The starting design was a 69-residue minibinder that lay against its target, the bacterial UPF0102 protein DRI77_06845, with the first helix supplying most of the interface and the second helping alongside. All structures and outcomes described here were predicted by computation, and none was measured in an experiment.

Target sequence: MNGWWRNERAGGWRITMSDARVKLGRRGEELAARELTGRGYEIVTRNWYCQAGEVDIVARRNEAWYFFEVRTRRGREFGPPEESVTPAKQQRMIDVALTYLGEHDLNDVDWRVGLVAVEMNRTGRLIRLEVYDSIT

Starting binder sequence: GQEERDAVYFRLLRQQIADIKAAMRGYRDLGESGAISPEEAKRRTREAIARIKAYYKAETERQLAELDQ

This is the structural model for those sequences.
């Protein structure tokens, strides 16, 4: 995030860059959940945590299980949000998905790791939403 | 450089996923055919996943070290 270090020097009361990032992420996640539901996904859980990390949305459709990361960008972005998924992040997403599957005895299901890319303008209005239901 | 490192990561990650999915399908098929019990199929699947993850962790570290020589 541009300027996150400047928040520490602004003085007075301020929302940290992590707080602003949380609020942006929550709105993007809500938009993503609505879009997925409209596309026939059943939302099983959101913000699921384990030792390997977190997955934003666990969903099902057509007997396959989907583990979605939601990436949200605002107004000043170059390129699509999906370009920011590093190999390390992808490995973590897989580890979280496998942990979920193991804990829920889903060892015999079709599963995928996906991405929902959300782009909003500076006023918070949705510009673009893309669903990538398999990014590996 | 970083492009070469990313290429190693992505290639091995894709192989890891393919091997995990193949193991899951293979043990599912054995369980459904009755060759092994459903509980044994689940156990072998968990063990295979653990072995596959460990193998690719080590292989990734090895190949990245070769790039850094």
């Amino acid at each position: 995030m541009n300027g996150w270090w400047r928040n520490e020097r602004a003085g007075g009361w301020r929302i940290t860059m992590s707080d602003a990032r949380v609020k942006l992420g929550r709105r993007g996640e809500e938009l993503a959940a609505r879009e997925l539901t409209g596309r026939g996904y059943e939302i099983v859980t959101r913000n699921w945590y384990c030792q390997a990390g977190e997955v934003d949305i666990v969903a099902r459709r057509n007997e396959a299980w989907y583990f979605f990361e939601v990436r949200t960008r605002r107004g000043r972005e170059f390129g699509p949000p999906e370009e920011s998924v590093t190999p390390a992040k992808q490995q973590r997403m897989i580890d979280v998905a496998l942990t979920y599957l193991g804990e829920h005895d889903l060892n015999d299901v079709d599963w995928r790791v996906g991405l929902v890319a959300v782009e909003m303008n500076r006023t918070g209005r949705l510009i673009r939403l893309e669903v990538y239901d398999s990014i590996t | 450089g970083q492009e070469e490192r990313d290429a190693v990561y992505f290639r091995l990650l894709r192989q890891q996923i393919a091997d995990i999915k193949a193991a899951m399908r293979g043990y599912r098929d054995l369980g459904e055919s009755g060759a092994i019990s459903p509980e044994e199929a689940k156990r072998r699947t968990r063990e295979a996943i653990a072995r596959i993850k460990a193998y690719y962790k080590a292989e990734t570290e090895r190949q990245l070290a070769e790039l850094d020589q």

Along the binder's first helix, Y9 and F10 rested on target P87, with F10 also reaching Q90. Binder L13, I17 and I20 followed a target helix past Q90, Q91, I94 and L98, while Q16 hydrogen-bonded to target Q91. Further on, binder K21 and M24 lay against target W111, and K21 and R28 hydrogen-bonded to the target backbone at W111 and D108, respectively. From the second helix, I49 touched target L98 and K53 formed a salt bridge with target D95. Every edit below was made in the binder, and every residue numbered 85 or higher belongs to the target. The parent sequence means the best design at the time.

## K21V and K53N

Together, K21V and K53N in the binder greatly weakened predicted binding. In the parent sequence, K21 had bonded to the backbone of target W111 and K53 had paired with D95. Valine has no side-chain hydrogen-bond donor, and asparagine is short and uncharged, so both interactions were plausibly lost. The variant could not be placed reliably on the target, however, and the two effects could not be separated.

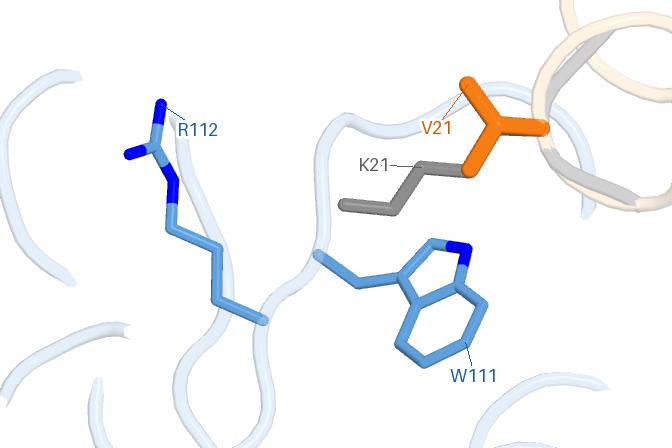
K21V near target W111 and R112, with the variant laid onto the earlier pose, the old side chain in gray, the new one in orange and target residues in blue. Only one of the repeated predictions is pictured each time, with dashes for its possible hydrogen bonds; a bond that most other predictions lack is treated as absent in the text.

## M24W

The predicted verdict on M24W was that it strongly destabilized binding. The flexible methionine on the first helix had fitted against target N107 and W111. With tryptophan there, no dependable binding arrangement emerged, perhaps because the rigid indole needed more room than the site offered.

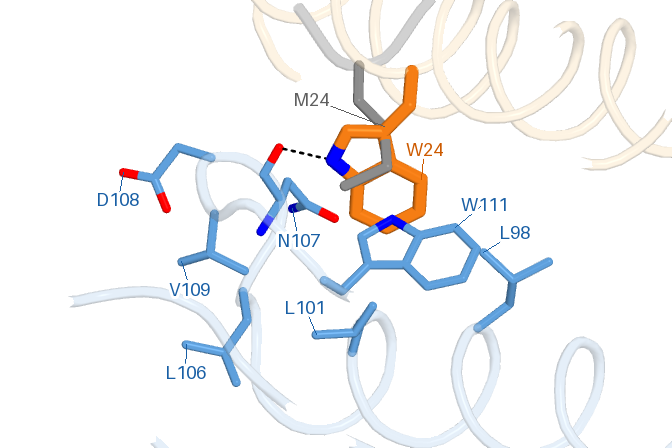
M24W among target residues including L98, L106, N107 and W111.

## F10L and T45I

Predicted binding by the variant with F10L and T45I trailed that of the parent sequence. Leucine only grazed target P87 and Q90, where the phenyl ring had sat firmly. On the second helix, position 45 just brushed target N107 as either threonine or isoleucine. The contacts pointed to thinner packing at position 10, though the paired edits left that an inference.

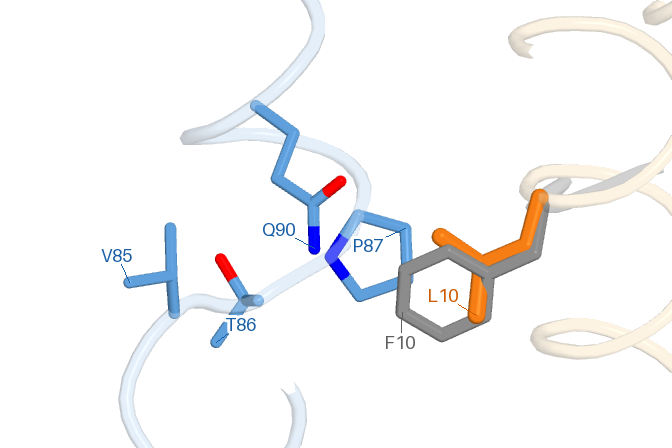
F10L beside target V85, T86, P87 and Q90.

## K21N and K53R

Put simply, K21N with K53R was predicted to make the binder hold on far less tightly. N21 kept the hydrogen bond to the target W111 backbone but no longer packed against that residue, while R53 kept the D95 salt bridge and added a hydrogen bond to Q91. The binder also shifted, bringing R14 onto target I135 and I17 onto V113 but lifting F10 off P87 and Q90. Preserving the polar links was apparently not enough when the surrounding packing changed.

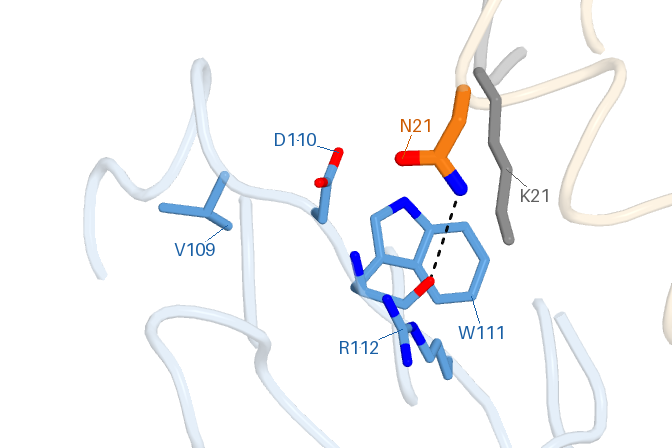
K21N beside target V109, D110, W111 and R112.

## K53Y

As a variant of the parent sequence, K53Y was a weaker predicted binder. Tyrosine hydrogen-bonded to target D95 and lay against D95 and L98, but the salt bridge was gone, as was the bond from binder Q16 to target Q91. A neutral ring seemed a poor exchange for a positive charge facing an aspartate.

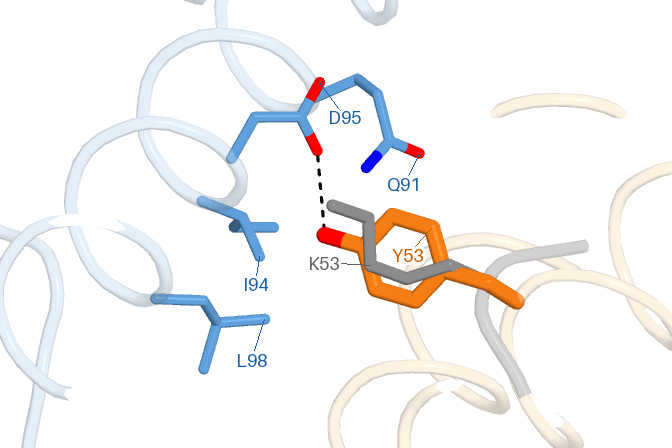
K53Y with target Q91, I94, D95 and L98.

## I20Y

I20Y in the binder's first helix weakened modelled binding. Isoleucine had touched target L98, and tyrosine retained that contact while extending to I94, so the contacts alone did not explain the decline. A compact aliphatic side chain may simply have suited this hydrophobic patch better than a ring carrying a hydroxyl.

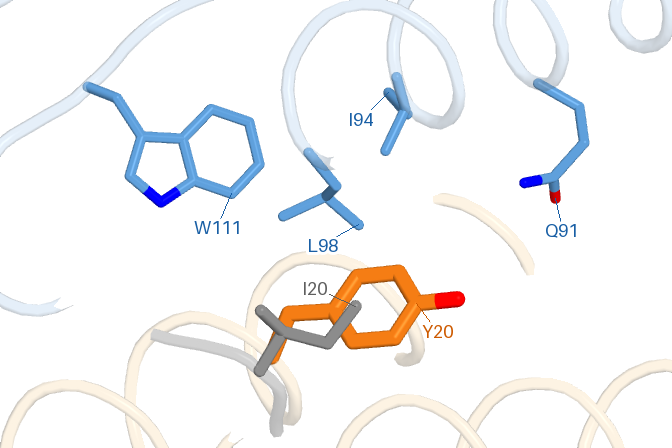
I20Y facing target Q91, I94, L98 and W111.

## E32R

The E32R edit was computed to stabilize binding. Glutamate at this first-helix position had made no lasting contact with the target, whereas arginine formed a salt bridge with D108 in a target loop. Reversing the charge probably supplied an attraction where there had been none, or even some repulsion. This variant replaced the starting design as the parent sequence.

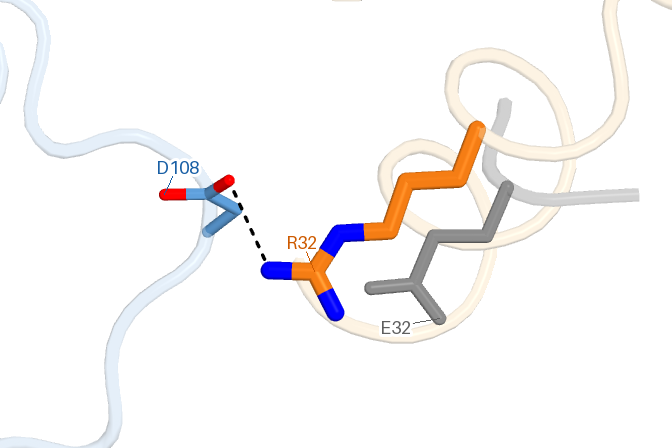
E32R and target D108.

## K21R and K42Y

Modelled binding with K21R and K42Y fell far behind that of the parent sequence. R21 still leaned on target W111 but lost the backbone hydrogen bond. On the second helix, K42 had paired with target D105 and touched N107, and tyrosine kept only the N107 contact. The binder's pose moved as well, and either missing polar link could have contributed.

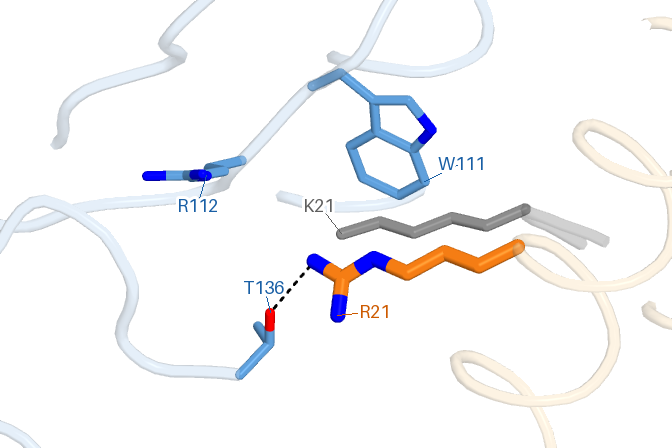
K21R near target W111, R112 and T136.

## Q16M and K53M

In short, Q16M with K53M gave a much looser predicted grip. The hydrogen bond from Q16 to target Q91 and the salt bridge from K53 to D95 both disappeared. In a displaced pose, M16 lay against Q90, while M53 touched Q91 and I94 and made a backbone hydrogen bond with Q91. The new contacts apparently could not replace the polar pairings that had aligned the binder on the target helix.

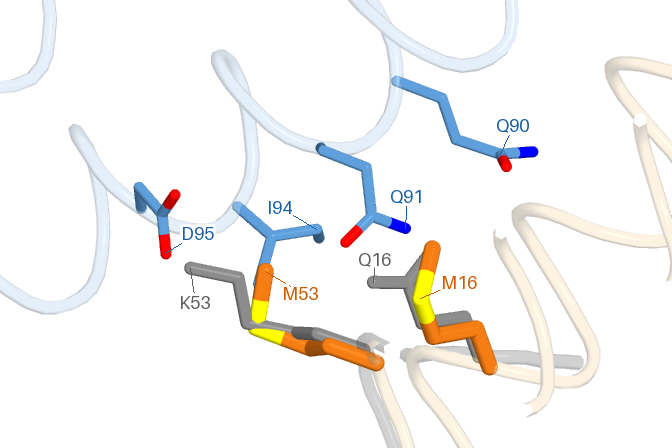
K53M and Q16M near target Q90, Q91, I94 and D95, with the old binder laid onto the new pose.

## Y9M and I17W

Compared with the parent sequence, the variant carrying Y9M and I17W was expected to be a far weaker binder. M9 stayed on target P87, as tyrosine had. W17 kept contact with target W111 and T136 and reached R112, but it left I94, and binder K21 stopped packing against W111. Crowding by the indole was a reasonable reading, although Y9M could not be excluded.

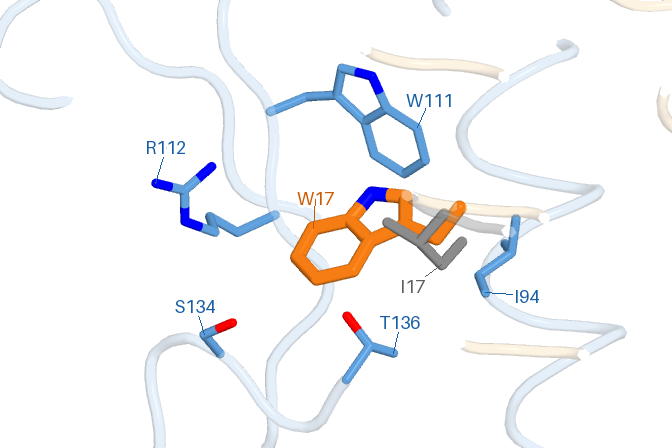
I17W among target I94, W111, R112, S134 and T136.

## L13I

L13I in the binder strengthened predicted binding. Leucine had touched Q90, Q91 and I94 on the target helix, while isoleucine settled against P87 instead. Branching closer to the backbone may have given a better fit to the proline ring, but the contacts offered no clear reason for the gain. L13I joined E32R in the parent sequence.

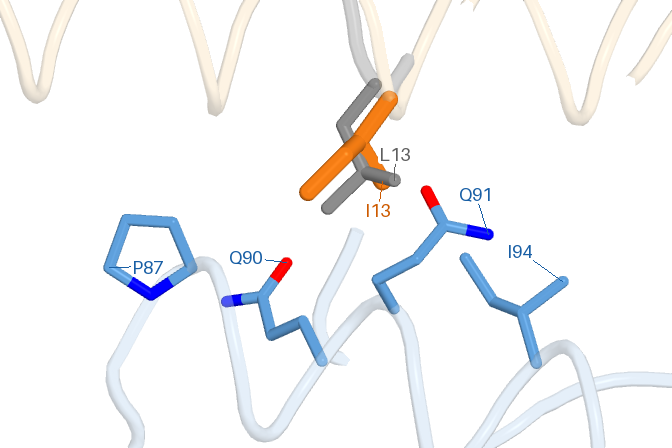
L13I with target P87, Q90, Q91 and I94.

## K21L

For K21L, the computed verdict was severe destabilization of binding, and the variant found no trustworthy position on the target. Leucine could mimic some of the hydrocarbon stem that lysine had laid against target W111, but it had no amino group to offer the backbone. As a lone edit, it showed that replacing K21 could be enough to undo the modelled interface.

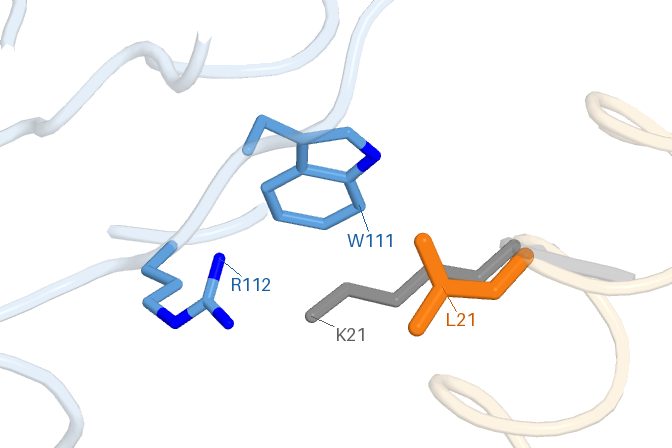
K21L near target W111 and R112, with the variant laid onto the earlier pose.

## F10T

Predicted binding by the F10T variant fell short of that of the parent sequence. Phenylalanine had by now covered target T86 as well as P87 and Q90, and the small, polar threonine held no consistent contact. Together with the earlier variant containing F10L, this suggested that the site needed the reach and broad face of the ring.

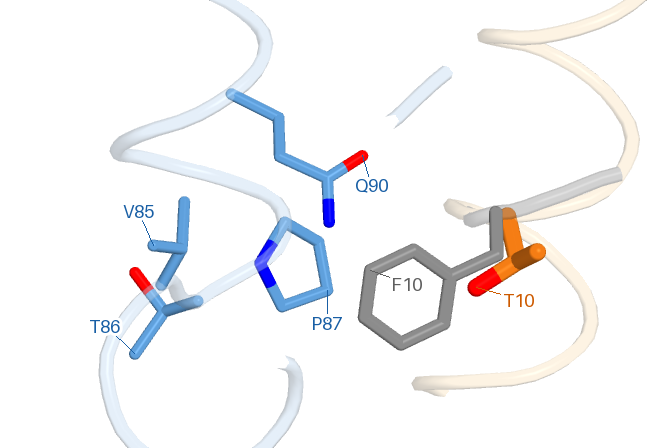
F10T beside target V85, T86, P87 and Q90.

## Y9Q and I17V

Put simply, Y9Q with I17V was predicted to make the binder stick more tightly. Q9 maintained the contact with target P87, and V17 stayed on I94 and W111 while giving up T136. The smaller side chains may have eased the fit of the first helix, but the contacts did not establish why, or which edit mattered. Both were carried into the parent sequence.

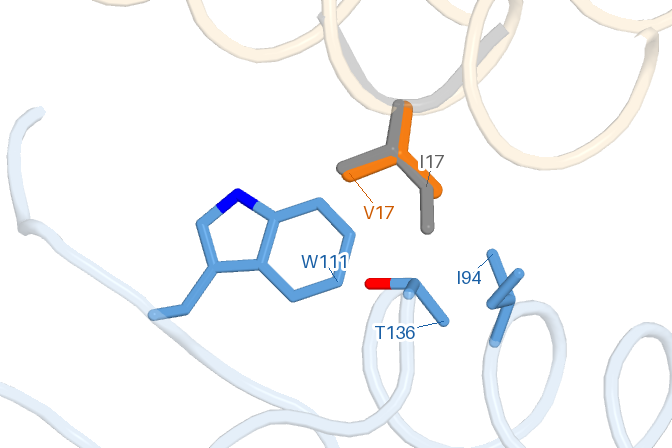
I17V with target I94, W111 and T136.

## I49V

As a variant of the parent sequence, I49V was about as effective a binder in the prediction. Valine reached target L98 from the second helix just as isoleucine had, so the extra carbon seemed dispensable. The edit was not kept.

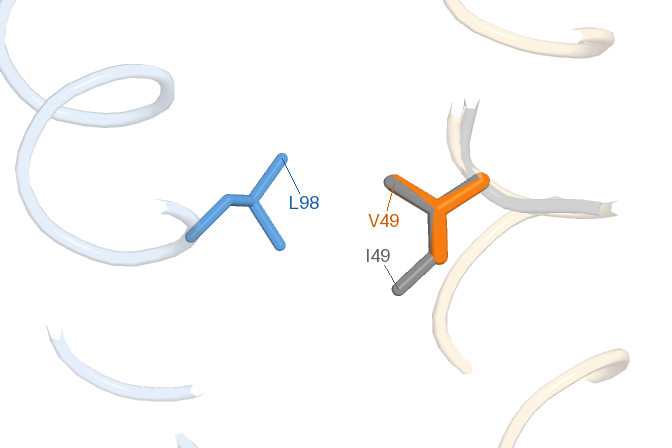
I49V and target L98.

## M24S and K53M

M24S and K53M together weakened computed binding. Serine lost the methionine's contact with target W111 and only skimmed N107, while M53 exchanged the D95 salt bridge for contact with L98. Binder K42 also stopped packing against N107, and I49 came away from L98. Both lost bulk and lost charge were plausible causes.

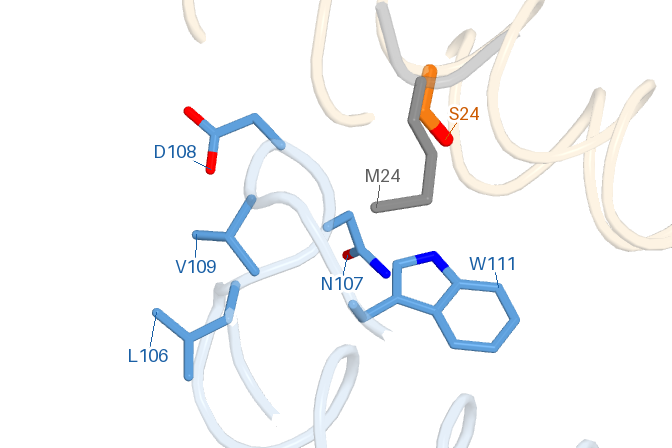
M24S near target L106, N107, D108, V109 and W111.

## Q16M

On its own, Q16M was predicted to be roughly neutral for binding. Methionine gave up the hydrogen bond to target Q91 and rested on I94, apparently an even trade, and the parent sequence kept Q16. This hinted that the earlier drop with Q16M and K53M owed more to K53M or to the combination, although the parent sequence had changed in between.

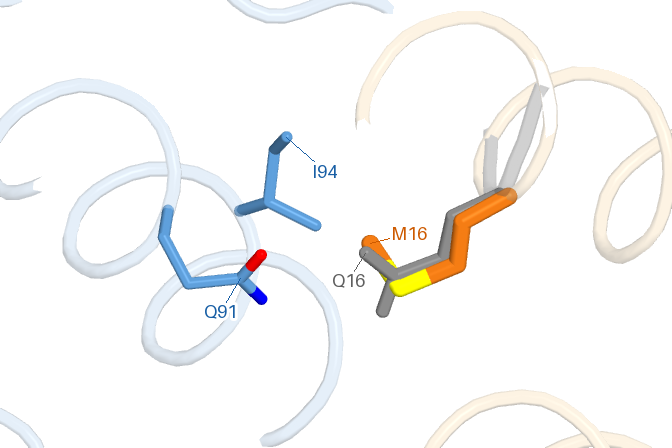
Q16M with target Q91 and I94.

## K42R

Modelled binding by the K42R variant resembled that of the parent sequence. Arginine stayed against target N107 but did not reproduce the lysine's salt bridge with D105. That pairing therefore seemed unnecessary, at least while a positive side chain remained there. K42 was retained.

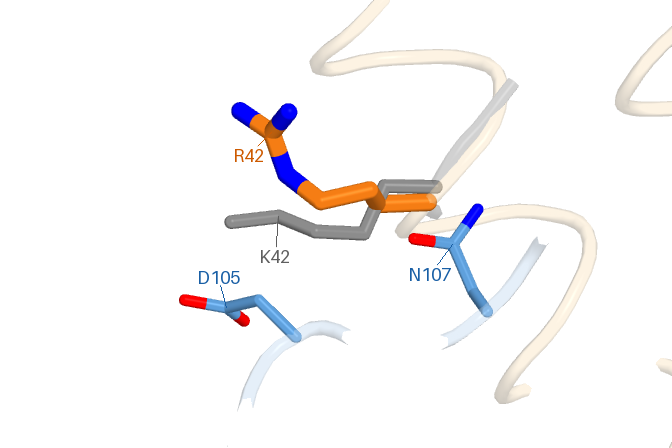
K42R with target D105 and N107.

## The resulting design

The best design carried Y9Q, L13I, I17V and E32R. It was predicted to bind far better than the starting design, with a confidently modelled interface.

Final binder sequence: GQEERDAVQFRLIRQQVADIKAAMRGYRDLGRSGAISPEEAKRRTREAIARIKAYYKAETERQLAELDQ

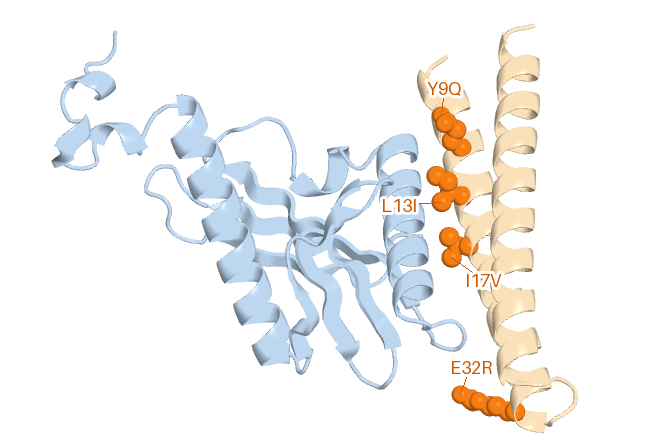
The whole final complex, with the target in pale blue, the binder in pale orange and the side chains that differ from the start as orange spheres.

## What the target wanted from a binder

The predictions favored lysine at binder position 21, where it both lay against target W111 and bonded to its backbone, and lysine at 53, opposite target D95. Every variant that replaced either fared worse, though most carried a second edit. Arginine was favored over glutamate at 32, near target D108, even though its salt bridge was not among the final design's contacts.

Around these polar links, the predictions favored a phenyl ring at binder position 10 and isoleucine at 13 against target P87, compact aliphatic residues at 17 and 20 over target I94, W111 and L98, and a flexible methionine at 24 against target N107 and W111. There was more freedom elsewhere in the binder: glutamine served at 9 alongside V17, methionine at 16, arginine at 42 and valine at 49. The changes to avoid, on these predictions, were bulky aromatics at 17, 20 or 24, smaller side chains at 10 and probably 24, and the loss of K21 or K53.